# Side-chain swaps in a nanobody against ribosomal protein uL6

The target is the eukaryotic large ribosomal subunit protein uL6: MIKGVTKGFQYKMRAVYAHFPINCVINPEGTQVEIRNFLGEKYIRKVEMAEGVKISTSTKQKDELILEGNDLEAVSQSAASVQQSTTVKKKDIRKFLDGIYVSEKTTVIQED

The starting nanobody, numbered sequentially and not by an antibody scheme, is: EVQLVESGGGLVQAGGSLRLSCVASGIISDNGAYAWYRQPPGNERDWVATILQDRIKYADSVKGRFTVSRDNAKNTLYLQMNSLEPEDTATYYCWDYFNDIWGQGTLVTVSS

The two are predicted to dock like this:
């Protein structure tokens, strides 16, 4: 018999870059991230979190974002949106790996 | 703490092949970011290749000749080096990008 068990999902993401540090700016509500300075570009990428998903910066690990929510599909989709926002459509071989990537996927079981 | 140990280096004639291994004391995972670097004698450490999720990128000087792979069950990262040239002579290092951990290196000498 399972009492008051709620699954939370947490995806950690890491920025990878060679020369242009990626700057991530999160709104106060944790529902939108702006990705700045990707490959030195002035264009700002804005990514919205899916319903019920919160994004934050890690306090323990540099260049790390944390996405959390109770719906796995929503968390996974939000992470995919962040990662895809830095996908280069006109590929420059020397800049292929710069981006923001899922680095850890965790299921957290909480008992109410 | 994770440790990385490279092996498989040695003396080989130009045109030959070697397979380097990098064994981790921790876990090699699909969500990690790992790289090979090399340091030619008397020179700075040069990037060789990176594997990150389903993406693999090579330095232009080794593209088409070197292949990176990983075997998560064995906690091992591989560098298959084919068509070796004297300019490939170096100490080869593996690197765990997200944890900033370097191996101690393995020497590869390519004779003409």
């Amino acid at each position: 018999m399972i009492k008051g068990v709620t699954k939370g999902f947490q995806y950690k993401m890491r920025a990878v870059y060679a020369h242009f540090p990626i700057n991530c700016v999160i709104n106060p509500e944790g529902t939108q991230v702006e990705i700045r300075n990707f490959l030195g570009e002035k264009y700002i990428r804005k990514v919205e979190m899916a319903e019920g998903v919160k994004i934050s910066t890690s306090t323990k690990q540099k260049d790390e974002l944390i996405l959390e929510g109770n719906d796995l599909e929503a968390v996974s989709q939000s992470a995919a949106s962040v990662q895809q926002s830095t996908t280069v459509k006109k590929k420059d071989i020397r800049k292929f790996l710069d981006g923001i990537y899922v680095s850890e996927k965790t299921t957290v079981i909480q008992e109410d | 703490e994770v440790q990385l140990v490279e092996s498989g280096g040695g003396l080989v004639q130009a045109g030959g092949s070697l397979r380097l291994s990098c064994v981790a004391s921790g876990i090699i995972s699909d969500n990690g970011a790992y790289a090979w670097y090399r340091q030619p004698p008397g020179n700075e450490r040069d990037w060789v290749a990176t594997i990150l999720q389903d993406r693999i990128k090579y330095a232009d000087s080794v593209k088409g000749r070197f292949t990176v792979s990983r075997d998560n069950a064995k906690n091992t990262l591989y560098l298959q080096m084919n068509s070796l040239e004297p300019e490939d002579t170096a100490t080869y290092y593996c690197w765990d990008y997200f944890n900033d951990i370097w191996g101690q290196g393995t020497l590869v000498t390519v004779s003409s």

Every structure and every effect on binding here comes from a computer model's judgment of the interface, and none is measured.

## The CDR2 loop

What does p.Lys57Leu do to the nanobody's CDR2? It ranks higher than the starting design. Lys57 rests against the target's Leu97, and Leu57 keeps that contact while also reaching the helix residue Lys95. A nonpolar side chain probably suits both the target's leucine and the carbon stem of its lysine, without adding a positive charge nearby. This design becomes the parent, the best so far, on which the next step builds.

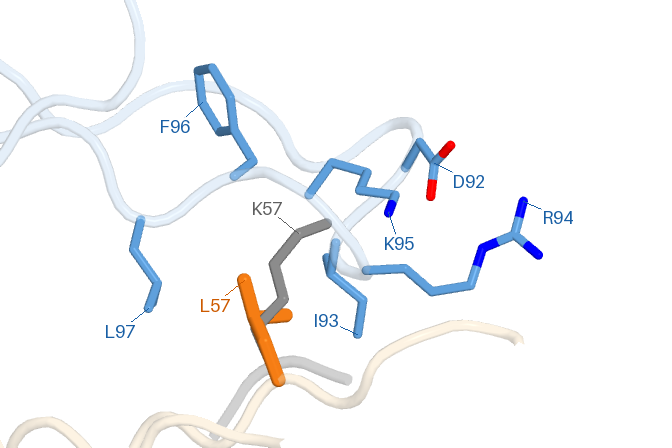
The p.Lys57Leu swap near target Lys95 and Leu97, with the old side chain in gray, the new one in orange and target residues in blue. These views use one predicted model apiece and draw its polar contacts as dashes; the text counts only contacts that most of the models share.

How does the design respond to p.Asn31Asp in CDR1 together with p.Leu52Phe in CDR2? Computed binding goes down sharply. In the parent, Asn31 touches target Val102 and Ser103, while Leu52 sits against target Val16 and Tyr101. The variant cannot be placed reliably, so its contacts are unknown. Either the new charge or the bulkier ring could be responsible.

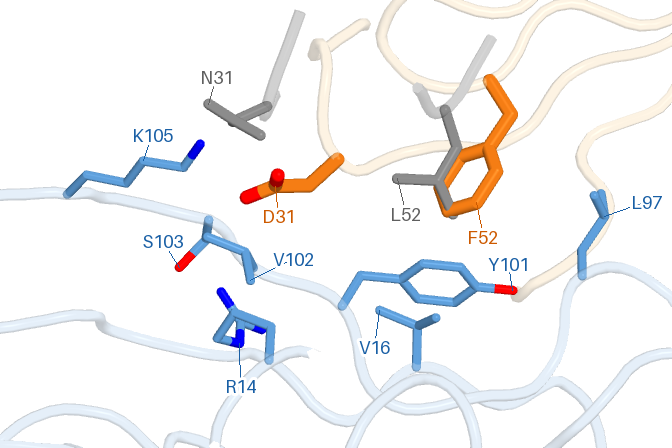
The p.Asn31Asp and p.Leu52Phe swaps with target Val16, Tyr101, Val102 and Ser103.

What about p.Gln53Arg combined with p.Leu57Lys? The pair ranks far lower, with no dependable binding pose. The parent's Gln53 lies against target Tyr101 and hydrogen-bonds to target Gln83 and the backbone of Val102. Restoring Lys57 undoes the first step, but the starting design docks with that lysine in place. Suspicion therefore falls mainly on the long, charged Arg53.

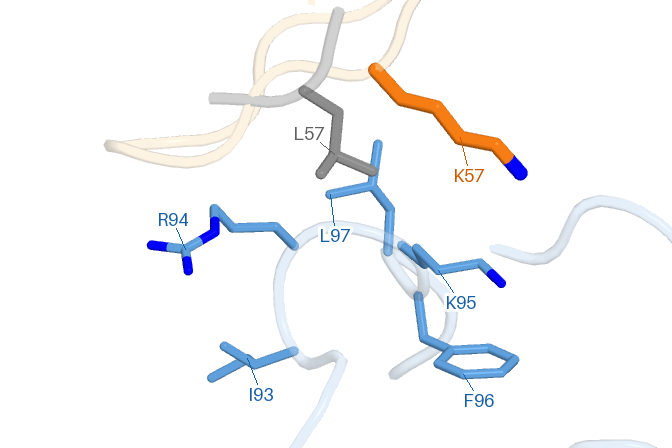
The p.Leu57Lys swap beside target Lys95 and Leu97.

How much does the smaller change p.Gln53Glu matter by itself? Computed binding falls steeply, and the model settles on no clear complex. Glutamate has nearly the shape of glutamine, but it is negatively charged and lacks the amide's hydrogen-bond donor. That donor is plausibly what engages the backbone of target Val102.

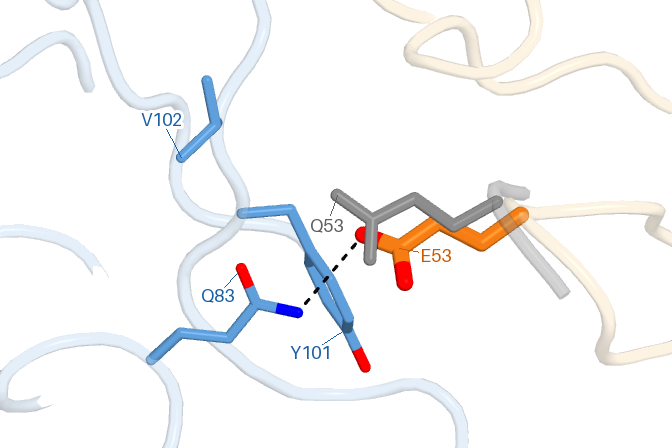
The p.Gln53Glu swap among target Gln83, Tyr101 and Val102.

What happens when p.Tyr58Gly removes a ring from the end of CDR2? The rank is about the same, and the parent stays. Neither tyrosine nor glycine touches the target consistently here, which probably explains the indifference. The nanobody's Leu52 loses its contact with target Val16 at no evident cost.

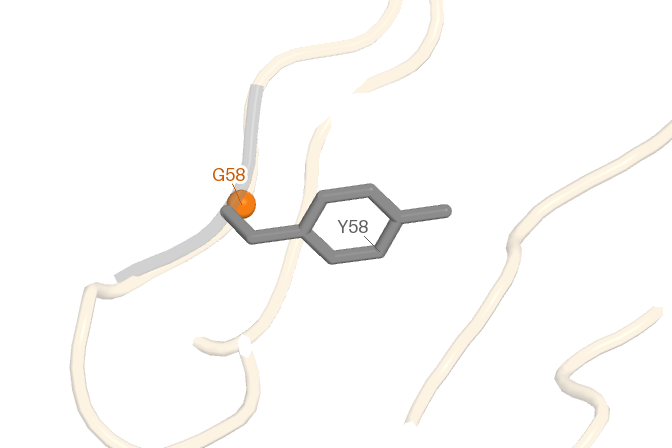
The p.Tyr58Gly swap, with no target residue close enough to draw.

And if two CDR2 side chains shrink at once, through p.Leu52Gly and p.Arg55Val? This design ranks far below the parent and has no trustworthy pose. Glycine offers nothing to replace Leu52's packing against target Val16 and Tyr101. Valine cannot reproduce the hydrogen bond from Arg55 to target Tyr101, and may be too short to reach Leu97 as the arginine does. Either loss could account for the drop.

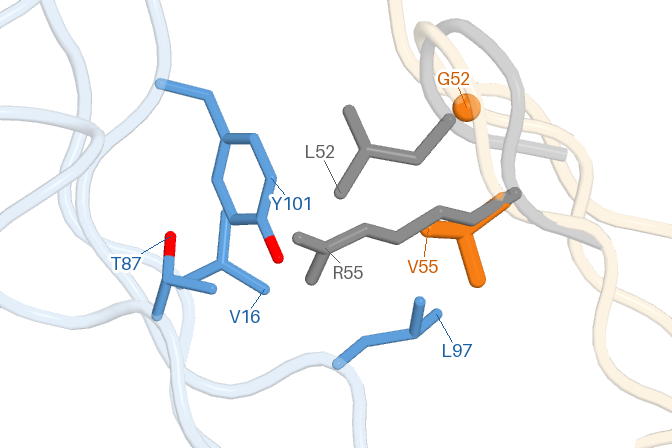
The p.Leu52Gly and p.Arg55Val swaps, laid onto the parent's pose, near target Val16, Leu97 and Tyr101.

## CDR3 and the target strand around Arg14

Where do p.Leu57Gly and the CDR3 swap p.Phe98Tyr leave the design? Computed binding goes down a long way. The parent's Phe98 lies against target Arg14, Val16 and Ser103, and its backbone hydrogen-bonds to Arg14. Tyrosine adds a polar hydroxyl to that ring, while Gly57 gives up the side chain that meets target Lys95 and Leu97. The variant's placement is too uncertain to show which matters more.

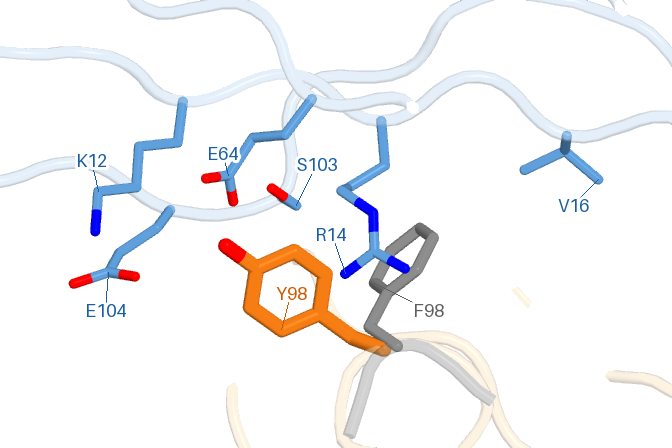
The p.Phe98Tyr swap, laid onto the parent's pose, near target Arg14, Val16 and Ser103.

What comes of p.Leu52Tyr paired with p.Tyr97Phe? It ranks much lower, and no convincing complex emerges. The nanobody's Tyr97 only grazes the target from Arg14 to Tyr17, so its hydroxyl seems to contribute little. A ring at position 52 may crowd target Val16 and Tyr101. That would fit the earlier result with Phe52, although neither ring is tested alone.

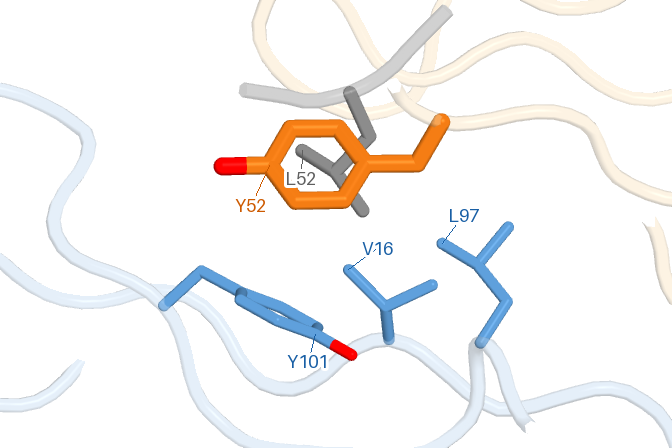
The p.Leu52Tyr swap beside target Val16, Leu97 and Tyr101.

How does p.Phe98Asp fare, with the target's Arg14 close by? Computed binding drops heavily, leaving no reliable pose. An acid might be expected to pair with the arginine, but aspartate is short and cannot cover target Arg14, Val16 and Ser103 as the ring does. This patch appears to favor a broad nonpolar surface over a complementary charge.

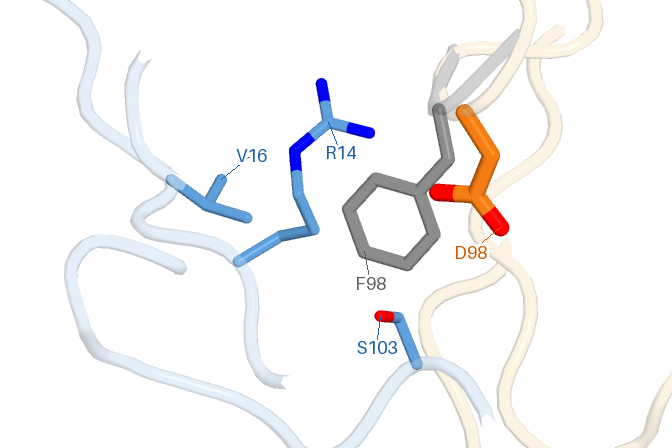
The p.Phe98Asp swap, laid onto the parent's pose, with target Arg14, Val16 and Ser103.

What if both CDR3 positions change, with p.Tyr97Arg and p.Phe98Trp? Computed binding goes up, and this becomes the parent. Arg97 packs against target Val16, which Tyr97 only brushes, while the nanobody's Leu52 lets go of that valine. Trp98 keeps the same partners as Phe98, including the backbone hydrogen bond to target Arg14. Arginine's long stem or tryptophan's wider ring may cover the strand better, but this step cannot separate them.

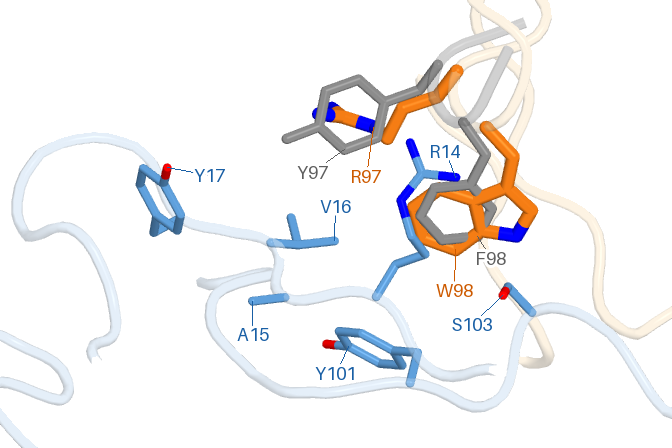
The p.Tyr97Arg and p.Phe98Trp swaps along target Arg14, Ala15, Val16 and Tyr17.

## Around the target's Tyr101

What is the effect of p.Asn31Leu with p.Arg55Lys? The design ranks higher and takes over as parent. Asn31 touches only target Ser103 at this point, whereas Leu31 spans Val102, Ser103, Glu104 and Lys105.

Lys55 keeps the arginine's packing on target Ile93 and Leu97 and its hydrogen bonds to Tyr101 and the Phe96 backbone. It gives up a bond to the Ile93 backbone but gains packing against Tyr101. Broader contact is a reasonable explanation, with the credit belonging to the pair.

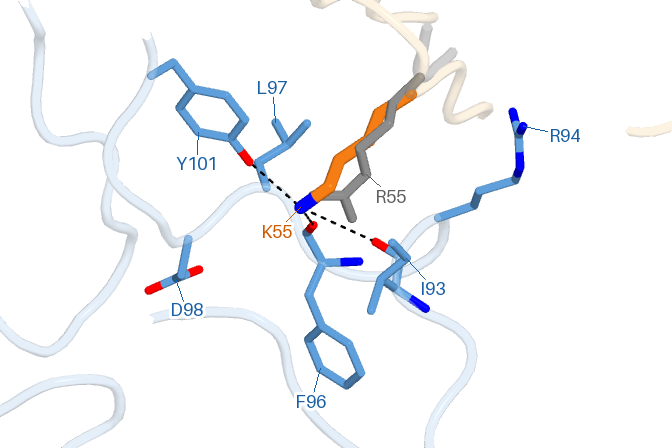
The p.Arg55Lys swap among target Ile93, Phe96, Leu97 and Tyr101.

Does it make a difference to reverse one CDR3 change with p.Trp98Phe? Computed binding holds about level, so the parent keeps Trp98. Both rings meet target Arg14, Val16 and Ser103, and the backbone hydrogen bond survives. Elsewhere, Leu52 regains target Val16 and Lys55 stops packing on target Tyr101. This hints that Arg97 mattered more in the earlier CDR3 gain, though the parent has changed since then.

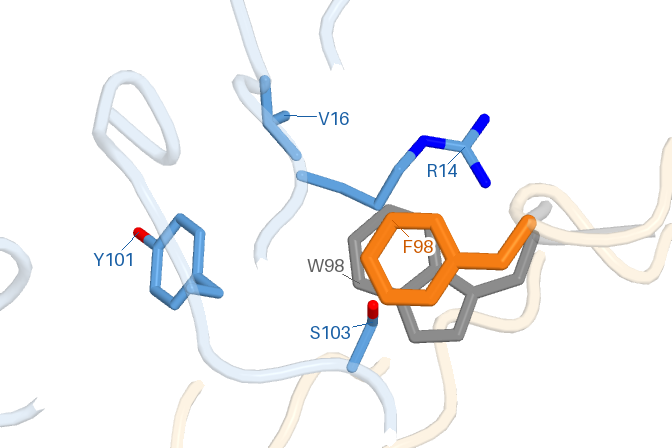
The p.Trp98Phe swap against target Arg14, Val16 and Ser103.

What does p.Asp54Met do in the middle of CDR2? The rank barely moves, and the swap is not carried forward. Although both its neighbors hydrogen-bond to the target, position 54 makes no lasting contact as either residue. Trading an acid for a nonpolar side chain probably matters little for that reason.

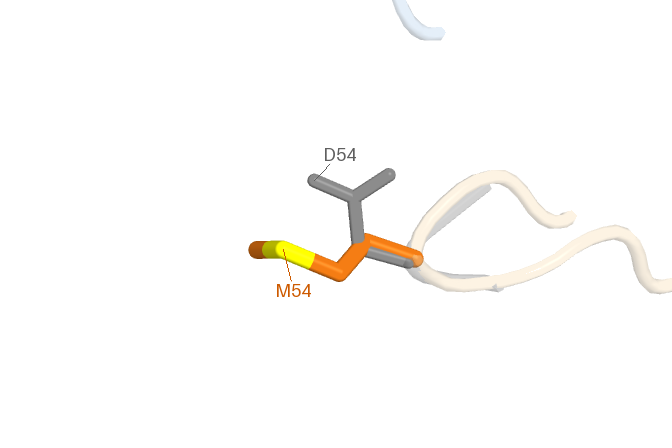
The p.Asp54Met swap, with no target residue near enough to appear.

How does p.Gln53Glu play out in this parent, alongside p.Lys55Arg? Computed binding goes down. This time Glu53 can be placed: it keeps the hydrogen bond to target Gln83 and the packing on Tyr101, but loses the bond to the Val102 backbone, as the missing donor would suggest. Arg55 recovers its bond to the target's Ile93 backbone and stops packing on Tyr101, while Leu52 slips off target Leu97. The earlier result for Glu53 alone makes it a likely contributor.

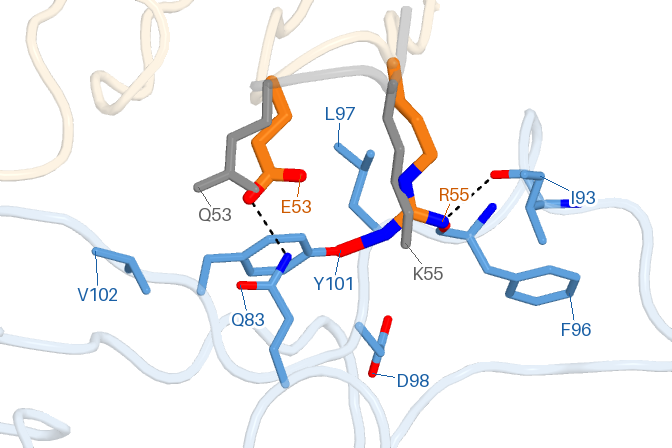
The p.Gln53Glu and p.Lys55Arg swaps around target Gln83, Ile93, Phe96, Tyr101 and Val102.

And what if p.Gln53Gly removes that side chain altogether? The design ranks lower. Gly53 has no consistent contact with the target, so the hydrogen bonds to Gln83 and Val102 and the packing on Tyr101 all disappear. As a single swap, this is direct evidence that the glutamine contributes to predicted binding.

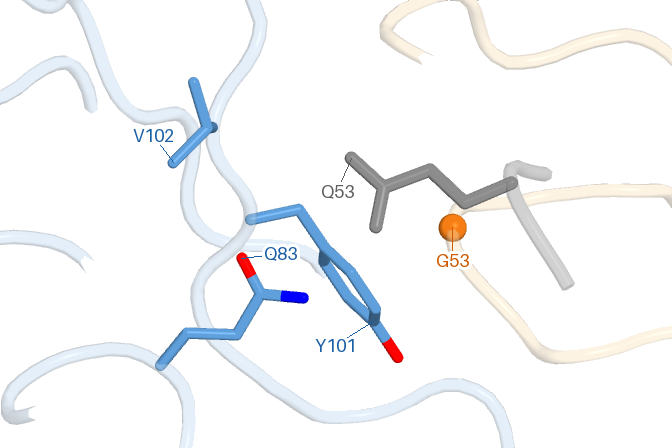
The p.Gln53Gly swap beside target Gln83, Tyr101 and Val102.

## The target strand from Tyr101 to Lys105

How do p.Leu31Met and p.Leu52Lys fare together? They rank far lower, and the model cannot dock the variant with confidence. Methionine is a fairly mild substitute for the leucine lying along target Val102 to Lys105. Lysine is more drastic, putting a charge where Leu52 meets target Leu97 and Tyr101. It is the likelier cause, though the swaps are not separated.

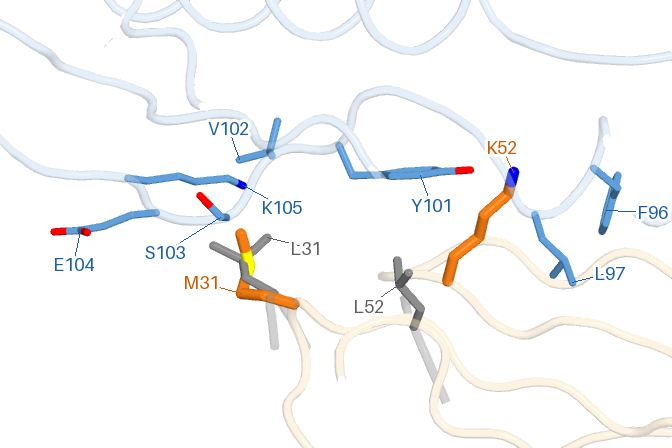
The p.Leu31Met and p.Leu52Lys swaps near target Leu97 and the stretch from Tyr101 to Lys105.

What happens when p.Gln53Gly and p.Trp98Phe are combined? Computed binding goes down sharply, further than with either alone. Gly53 again loses the glutamine's contacts, Phe98 retains those of the tryptophan, and Leu52 picks up target Val16. These contacts do not explain the extra drop. Tryptophan may matter more once CDR2 has a weaker hold.

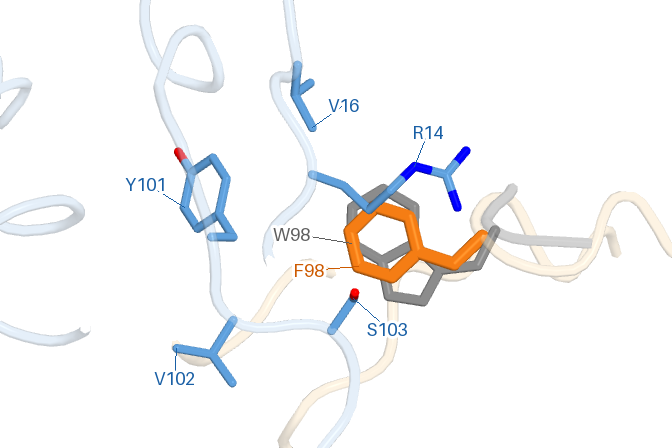
The p.Trp98Phe swap with target Arg14, Val16, Tyr101 and Ser103.

What about p.Leu31Phe together with p.Ile56Asp? The variant ranks far below the parent, without a credible pose. A rigid ring may fit less well than leucine along target Val102 to Lys105. The nanobody's Ile56 has no stable contact with the target, but an acid there could disturb the shape of CDR2, so either swap may be involved.

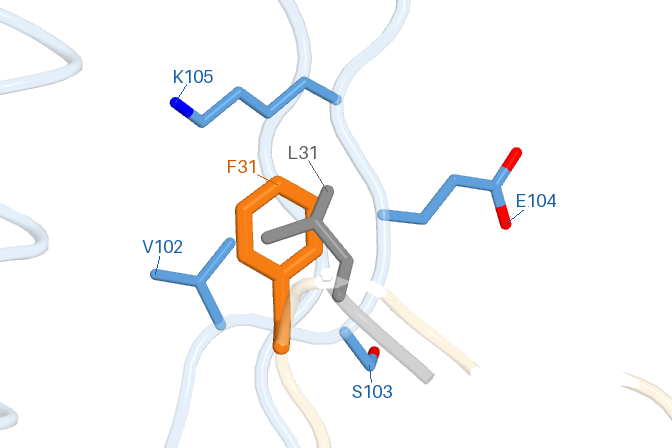
The p.Leu31Phe swap next to target Val102, Ser103, Glu104 and Lys105.

What follows from p.Leu31Lys and p.Leu52Ile? Computed binding falls by a wide margin. Lys31 loses the leucine's packing and puts its positive charge close to target Lys105. Ile52 keeps target Tyr101 but touches Val16 in place of Leu97. Repulsion between the lysines is a plausible cause, although isoleucine's different branching may contribute too.

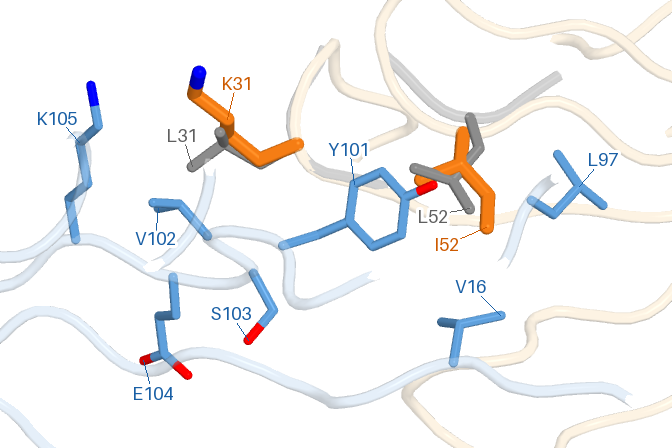
The p.Leu31Lys and p.Leu52Ile swaps with target Val16, Leu97, Tyr101 and Lys105.

## The interface as a whole

The best design overall carries p.Asn31Leu, p.Arg55Lys, p.Lys57Leu, p.Tyr97Arg and p.Phe98Trp. It ranks far higher than the starting nanobody, and its predicted interface is moderately confident.

Its sequence is: EVQLVESGGGLVQAGGSLRLSCVASGIISDLGAYAWYRQPPGNERDWVATILQDKILYADSVKGRFTVSRDNAKNTLYLQMNSLEPEDTATYYCWDRWNDIWGQGTLVTVSS

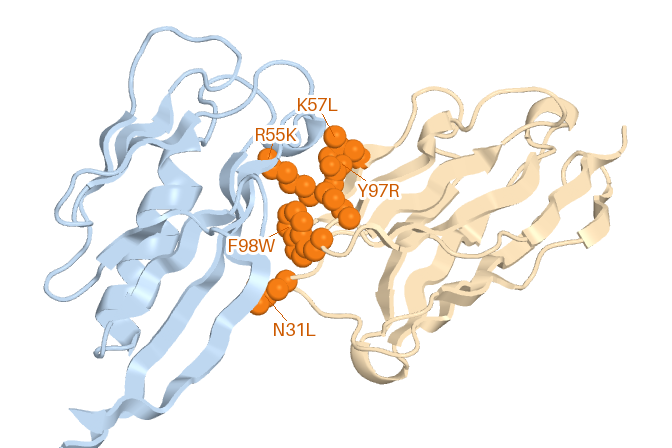
The whole final complex, with the target in pale blue, the nanobody in pale orange and the side chains that differ from the start as orange spheres.

The predictions favor a CDR2 that covers the target's Leu97 and Tyr101 with mostly nonpolar packing and well-placed hydrogen bonds. The nanobody's Thr50, Leu52, Lys55 and Leu57 all meet target Leu97, and Leu57 also reaches target Arg94 and Lys95. Position 53 does best as glutamine, whose neutral amide links target Gln83 and Val102. Position 55 suits a long hydrogen-bond donor that reaches target Phe96 and Tyr101.

In the other loops, the predictions favor leucine at 31 along target Val102 to Lys105, arginine at 97 against target Val16, and tryptophan or phenylalanine at 98 over target Arg14, Val16 and Ser103. Positions 54 and 58 tolerate the swaps tried but offer no computed gain.

The clearest things to avoid are glutamate or glycine at 53, aspartate at 98 and a return to lysine at 57. Arginine at 53, a positive charge at 31 and any replacement for Leu52 also look unfavorable in the predictions, though that evidence comes only from paired swaps.